Designing a nanobody against a mobile element protein from Hyphomicrobiales

Target, the mobile element protein (possibly one domain of it): MPTSSCYGLSPTNEEERIYLESLIREDFERCHPDDTFDDLKRRASFSKEDKGLLRDWMAVAARRAAADPARTSRLTTAA

Starting nanobody, numbered sequentially along the chain: EVQLVESGGGVVQPGGSLRLSCVASRIISNLYLAAWYRQTPGNQRDWLATIYSSGRTKYADSVKGRFTVSRDNAKNTVYLQMNSLRPEDTALYYCRDLYYNYWGQGTLVTVSS

Structure prediction before any mutation:
């Protein structure tokens, strides 16, 4: 059986996703007191409006990650 | 030193209206994703409204139907129109650039007779 490409996908992308979500989860949930970020992610799979909302908040997360001093130092060394 | 600047606060009677403005230097922000908050002494800042780049808006239940957030891209400005003001709306009002995570200094709104 062809193999192995599956094993290269998970830990780094998931760790980066968890980090990015941690940067904005509290702000999202404060702005949406009857919602959670995890529920937004679930709805985005079938809601065009919520997919757009998720995209906007993930763009905020990416901007904050680029400005994070600890992350900036990590990015410089990890490159 | 580059900051968001809120203005338009003041003293009004109950039932009155005010329009707050939040202007940013275009060097640091186009207010692509912005929000309004308010704070009373001894409490944390409460979220009121958000305006997204698409023009989509969201409001806290406590202000829905009374407050409207809007934007003027030519002036790099976001507004909060506050109608039917009540004494419990008395607070220091803050603008936040959610994209760059900048806060303004706040503008005081006092609603009293």
């Amino acid at each position: 059986m062809p193999t192995s490409s599956c094993y290269g996908l998970s830990p780094t992308n998931e760790e980066e996703r968890i980090y990015l979500e941690s940067l904005i989860r509290e702000d999202f949930e404060r702005c949406h007191p009857d919602d959670t970020f995890d529920d937004l992610k679930r709805r985005a799979s079938f809601s065009k409006e919520d997919k757009g909302l998720l995209r906007d908040w993930m763009a905020v997360a990416a901007r904050r990650a680029a400005a994070d001093p600890a992350r900036t130092s990590r990015l410089t060394t990890a490159a | 030193e580059v900051q968001l600047v809120e203005s338009g606060g003041g003293v009004v009677q109950p039932g009155g209206s005010l329009r707050l403005s939040c202007v940013a230097s275009r060097i640091i922000s186009n207010l692509y994703l912005a929000a309004w908050y308010r704070q009373t002494p001894g409490n944390q800042r409460d979220w009121l409204a958000t305006i997204y780049s698409s023009g989509r808006t969201k409001y806290a239940d406590s202000v829905k139907g009374r407050f409207t957030v809007s934007r003027d891209n030519a002036k790099n400005t976001v507004y909060l129109q506050m109608n039917s003001l009540r004494p419990e709306d008395t607070a220091l009002y803050y603008c936040r650039d959610l994209y760059y995570n900048y806060w303004g200094q706040g503008t005081l709104v006092t609603v009293s007779s």

All structures and binding outcomes here were computed from modeled complexes, and none was measured.

Mutant 1. With T50->D and Y52->N in CDR2 and R96->E in CDR3, the nanobody's predicted grip on the target was looser than before. Together the changes added negative charge and removed an aromatic ring. Neither version could be placed reliably on the target, so contacts offered no explanation. The starting design remained the baseline.

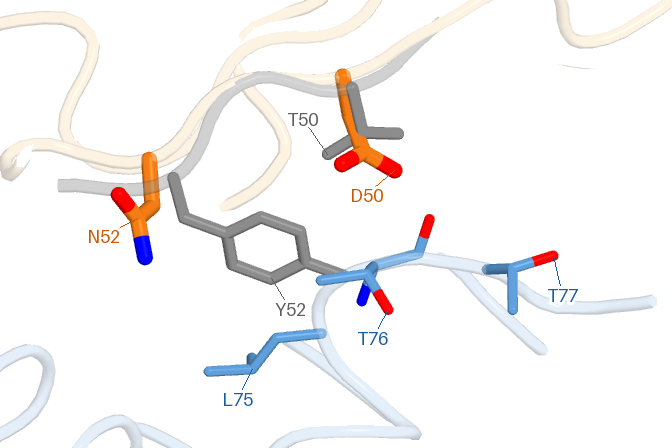
Y52->N and T50->D near target L75, T76 and T77, with the old binder laid onto the new pose, old side chains in gray, new ones in orange and target residues in blue. Here and below, any dashes link polar atoms that lie close in one sampled model; only those that persist from model to model count as bonds in the text.

Mutant 2. According to the prediction, K58->Q in CDR2 bound no differently from the baseline. Trading a positive charge for a neutral amide left the binding position uncertain, and the change was dropped.

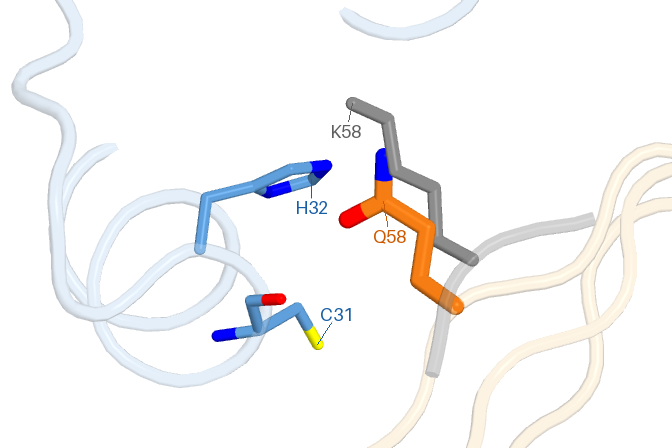
K58->Q with target C31 and H32.

Mutant 3. Y99->W in CDR3 was a probable wash for predicted binding. The larger ring system did not settle the nanobody onto a site, so Y99 stayed.

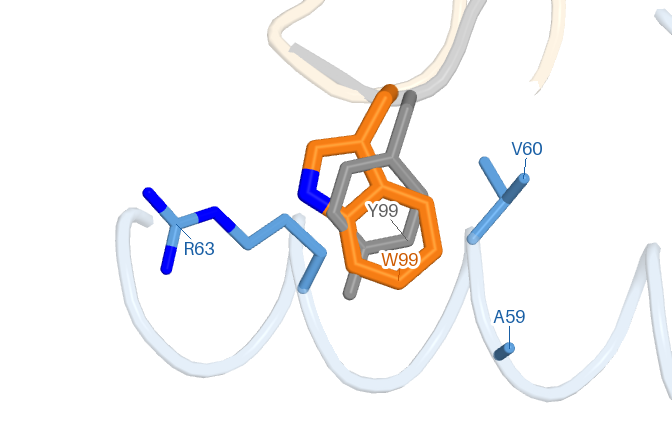
Y99->W with target A59, V60 and R63.

Mutant 4. With Y100->I in CDR3, the complex was expected to be about as stable as before. Neither the aromatic ring nor its branched aliphatic replacement gave a trustworthy pose, and Y100 was retained.

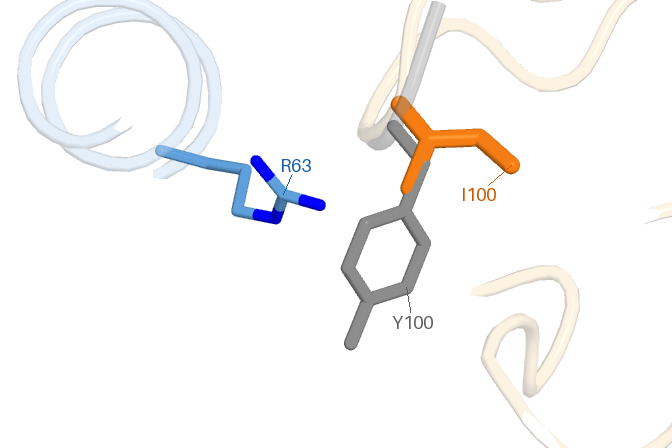
Y100->I with target R63.

Mutant 5. S53->R in CDR2 neither helped nor hurt predicted binding. A long, positive side chain in place of a small hydroxyl left the interface just as undefined, and it was not kept.

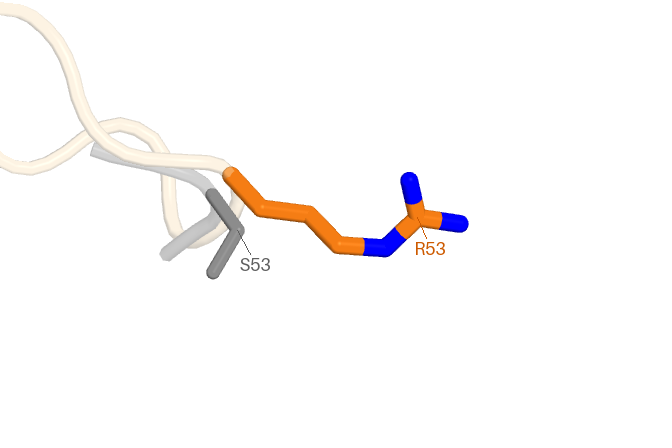
S53->R, with the old binder laid onto the new pose and no target residue close enough to draw.

Mutant 6. Relative to the baseline, N101->Q in CDR3 was expected to bind about the same. Lengthening the amide side chain by one methylene did not resolve where the nanobody sat, so N101 stayed.

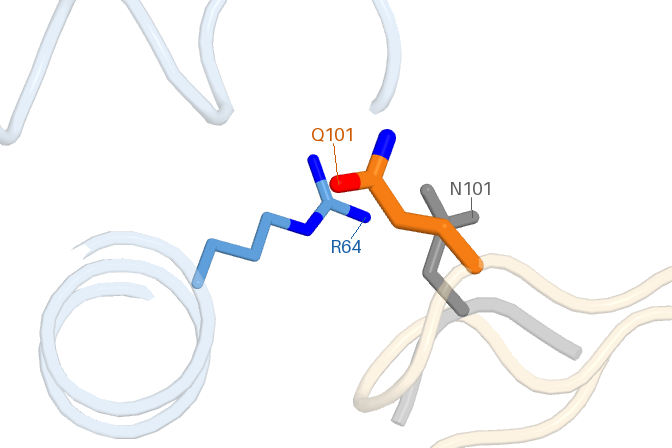
N101->Q with target R64.

Mutant 7. Combining Y52->L in CDR2 with R96->Y and Y99->S in CDR3 loosened the predicted grip. There were still no dependable contacts to interpret, and all three changes were discarded. Like mutant 1, this one replaced both Y52 and R96, but neither mutant isolated their effects.

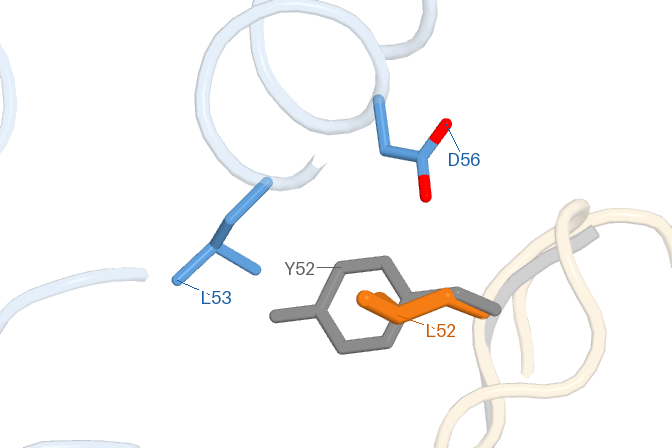
Y52->L near target L53 and D56, with the old binder laid onto the new pose.

Mutant 8. K58->Y in CDR2 was predicted to bind better than the baseline. A well-defined complex emerged, with the new tyrosine lying against H32 in a target loop. Since glutamine had made no difference here, the gain probably came from the ring's broad, rigid surface rather than simply from losing lysine's charge. This became the baseline.

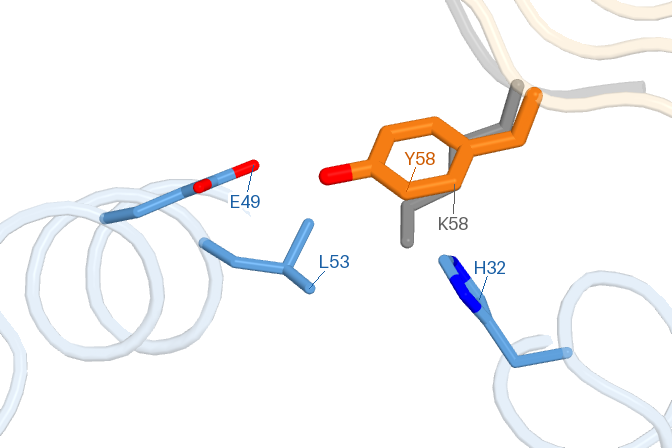
K58->Y with target H32, E49 and L53.

Mutant 9. Y32->V in CDR1, together with Y99->W and Y100->L in CDR3, was a predicted impairment. In the baseline, the binder's Y99 rested against target V60 and R63, Y100 only grazed R63, and Y32 had no consistent partner. The mutant lost its reliable placement. Disturbing the CDR3 rings may have contributed, but no single change could be blamed, and none was kept.

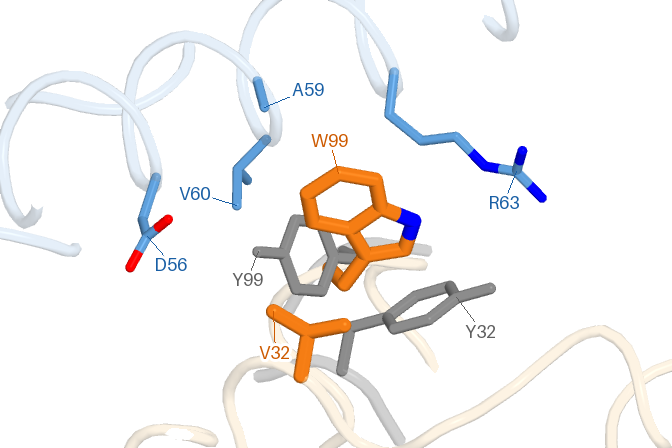
Y99->W and Y32->V with target D56, A59, V60 and R63.

Mutant 10. With Y52->F in CDR2, the complex was expected to be far less stable. The binder's Y52 had nestled against L53, D56 and W57 on a target helix and hydrogen-bonded to W57. With phenylalanine, the pose became uncertain. The two side chains differ only by a hydroxyl, which suggested that a ring alone was insufficient and that the hydrogen bond helped anchor it. Y52 stayed.

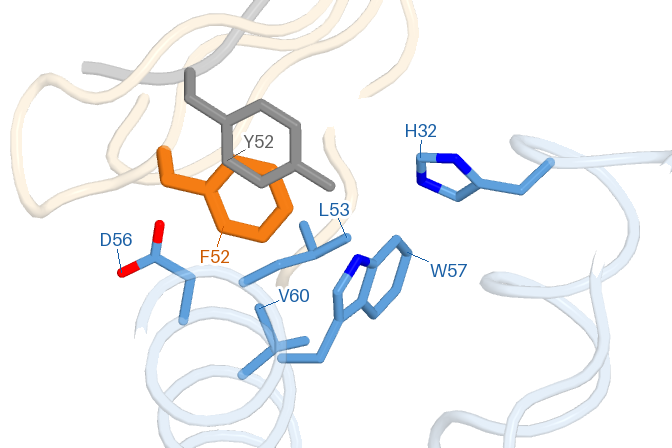
Y52->F with target H32, L53, D56, W57 and V60.

Mutant 11. L33->I in CDR1 greatly helped predicted binding. The leucine had leaned on target W57, whereas the isoleucine met target D56. That shift alone did not explain so large a gain. Isoleucine has the same volume but branches closer to the backbone, which may have steadied the end of CDR1 or fitted the helix surface better. The change joined the baseline.

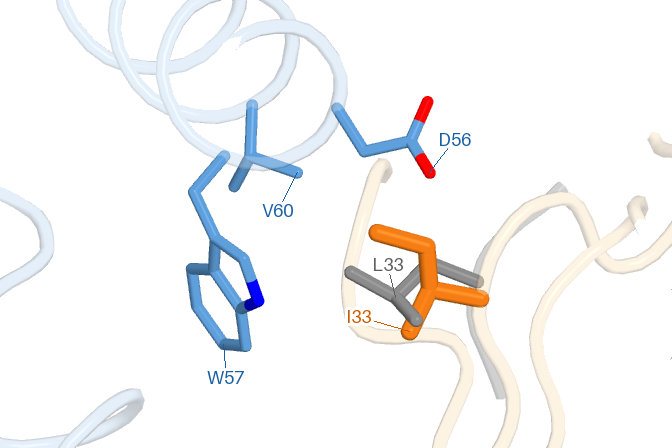
L33->I with target D56, W57 and V60.

Mutant 12. Relative to the baseline, the combination of Y32->I in CDR1, R56->S in CDR2 and L98->F in CDR3 was predicted to bind better. The binder's I32 still touched target D56, though without the tyrosine's hydrogen bond. Its S56 stayed against target E49, with a hydrogen bond replacing the arginine's salt bridge. F98 kept the leucine's contacts with target D27 and W57 and its backbone hydrogen bond to R64, and also reached C31. Elsewhere, binder I33 gained contact with target W57 and V60, and binder S53 formed a backbone hydrogen bond with target D56. Closer overall packing may have outweighed the lost polar interactions, though credit could not be divided among the changes. All three entered the baseline.

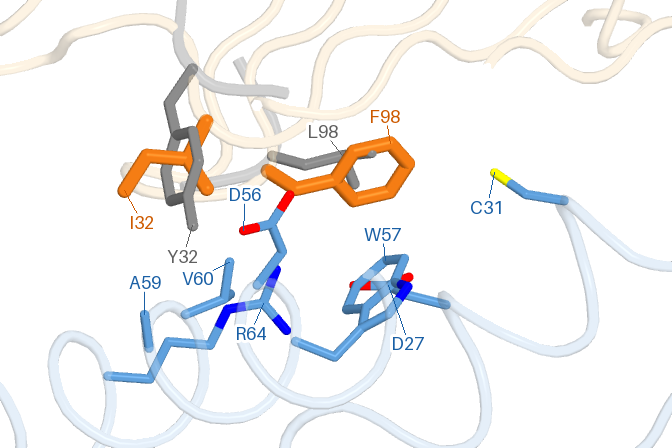
L98->F and Y32->I with target D27, C31, D56, W57, A59, V60 and R64.

Mutant 13. R96->I in CDR3 left the predicted grip much looser than before. The arginine had formed a salt bridge with target D27, while the shorter, uncharged isoleucine found no lasting partner. The bridge was apparently worth more than any repulsion from the target's nearby R64. This also fitted mutants 1 and 7, which both lacked the arginine. R96 was retained.

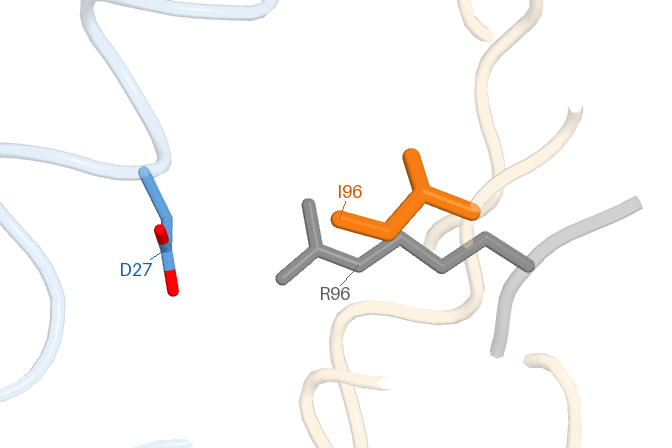
R96->I with target D27.

Mutant 14. According to the prediction, S53->G in CDR2 bound worse than the baseline. The serine had made both backbone and side-chain hydrogen bonds with target D56, which glycine only brushed. The binder's S56 also lost its packing against target E49. Removing the hydroxyl and making the backbone more flexible probably loosened this loop, so S53 stayed.

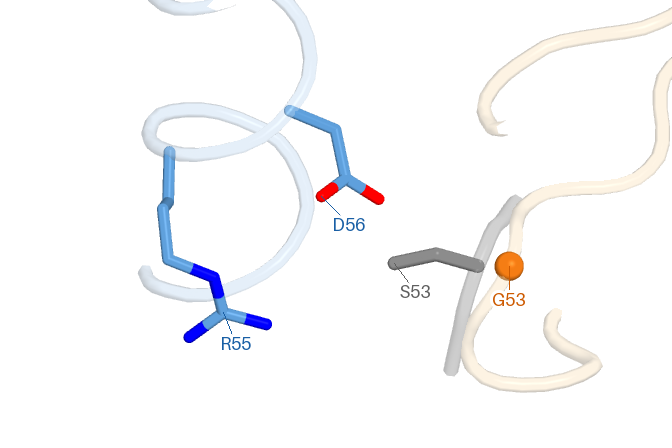
S53->G with target R55 and D56.

Mutant 15. F98->Y in CDR3 was a setback for predicted binding. The tyrosine kept the same contacts with target D27, C31, W57 and R64, and binder T50 newly touched C31. In CDR2, however, S53 lost its backbone hydrogen bond with target D56, and S56 no longer packed against target E49. The added hydroxyl found no bonding partner and may have nudged the whole nanobody out of position. F98 remained.

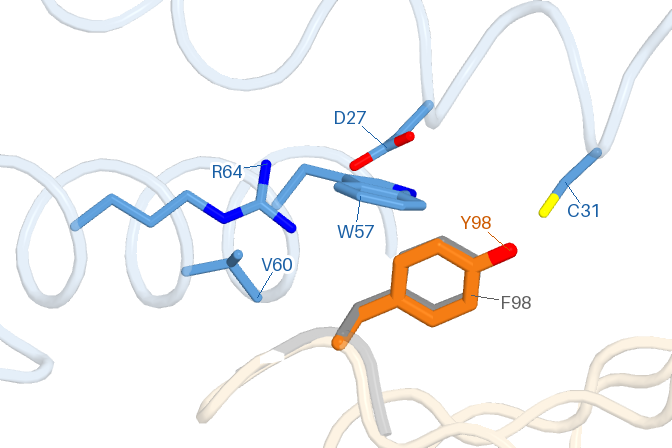
F98->Y with target D27, C31, W57, V60 and R64.

Mutant 16. With Y52->D in CDR2, the modeled complex was far less stable. In this baseline, the tyrosine hydrogen-bonded to target H32 and W57 and lay against L53, D56 and W57. Aspartate kept only the L53 contact and brought its negative charge close to target D56. Binder Y58 also lost a hydrogen bond to target E49, although F98 gained contact with V60. Together with mutant 10, this suggested that the site needed both the ring and its hydroxyl. The change was rejected.

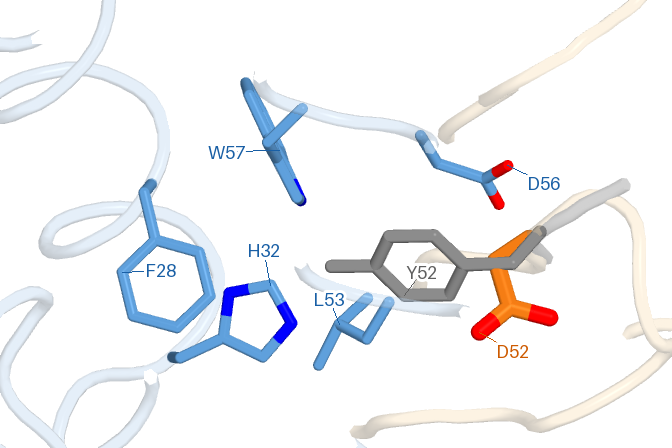
Y52->D with target F28, H32, L53, D56 and W57.

Mutant 17. Y99->W in CDR3, now made on the current baseline, badly hurt predicted binding. Tryptophan touched target A59, V60 and R63 just as tyrosine had, but binder I33 lost contact with V60 and binder S56 lost its packing against E49. The bulkier ring may have pried neighboring contacts apart. The same change had been neutral in mutant 3, perhaps because there was then no settled interface to disturb. Y99 stayed.

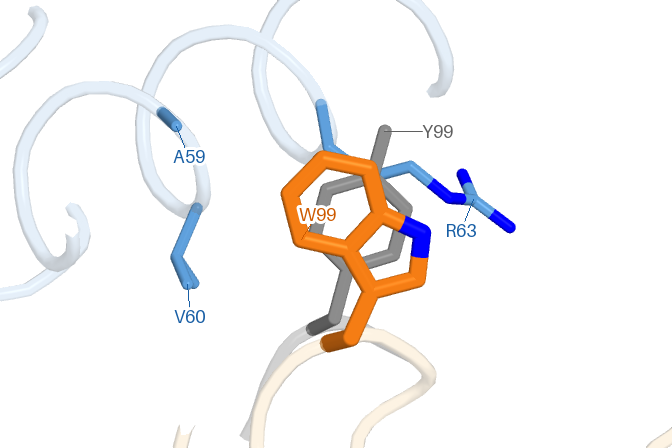
Y99->W with target A59, V60 and R63.

Mutant 18. Relative to the baseline, S56->A in CDR2 was expected to bind about the same. Alanine still sat against target E49 but could not make the serine's hydrogen bond, which suggested that this bond contributed little. The baseline kept S56.

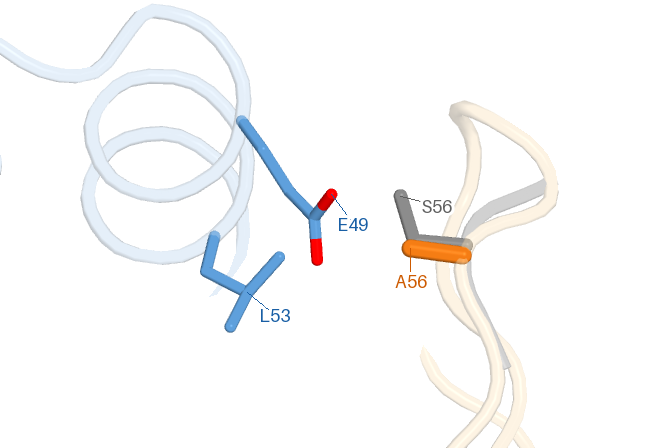
S56->A with target E49 and L53.

The best design was mutant 12, carrying Y32->I, L33->I, R56->S, K58->Y and L98->F. It had a well-defined modeled interface and was predicted to bind far better than the starting nanobody.

Final nanobody: EVQLVESGGGVVQPGGSLRLSCVASRIISNLIIAAWYRQTPGNQRDWLATIYSSGSTYYADSVKGRFTVSRDNAKNTVYLQMNSLRPEDTALYYCRDFYYNYWGQGTLVTVSS

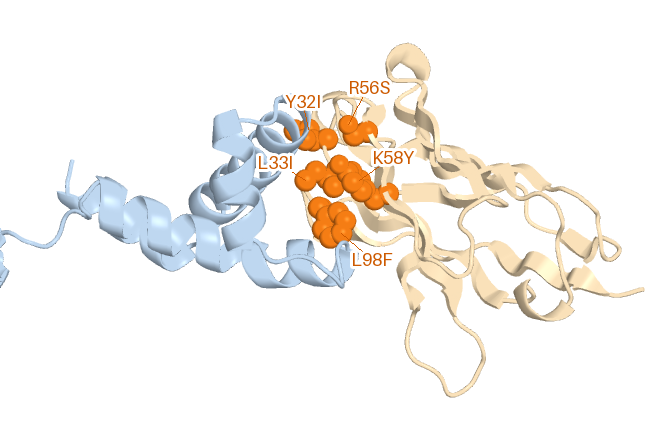
The whole final complex, with the target in pale blue, the binder in pale orange and side chains that differ from the start as orange spheres.

The predictions favored a binder that fitted closely around the target helix carrying L53, D56, W57 and V60. In CDR2, they favored tyrosine at 52, bonding to target H32 and W57, and serine at 53, bonding to target D56. Another tyrosine at 58 lay against target H32 and L53 and bonded to E49, while either serine or alanine served at binder position 56. In CDR1, isoleucine at 33 covered target D56, W57 and V60. Framework W47, never varied, met target C31 and P33.

In CDR3, the predictions favored arginine at 96 to pair with target D27, phenylalanine at 98 against D27, C31 and W57, and tyrosine at 99 over A59, V60 and R63, with Y100 also touching R63. They disfavored removing the hydroxyl or placing an acid at binder position 52, glycine at 53, loss of the positive charge at 96, an added hydroxyl at 98, and tryptophan at 99 once the interface had formed.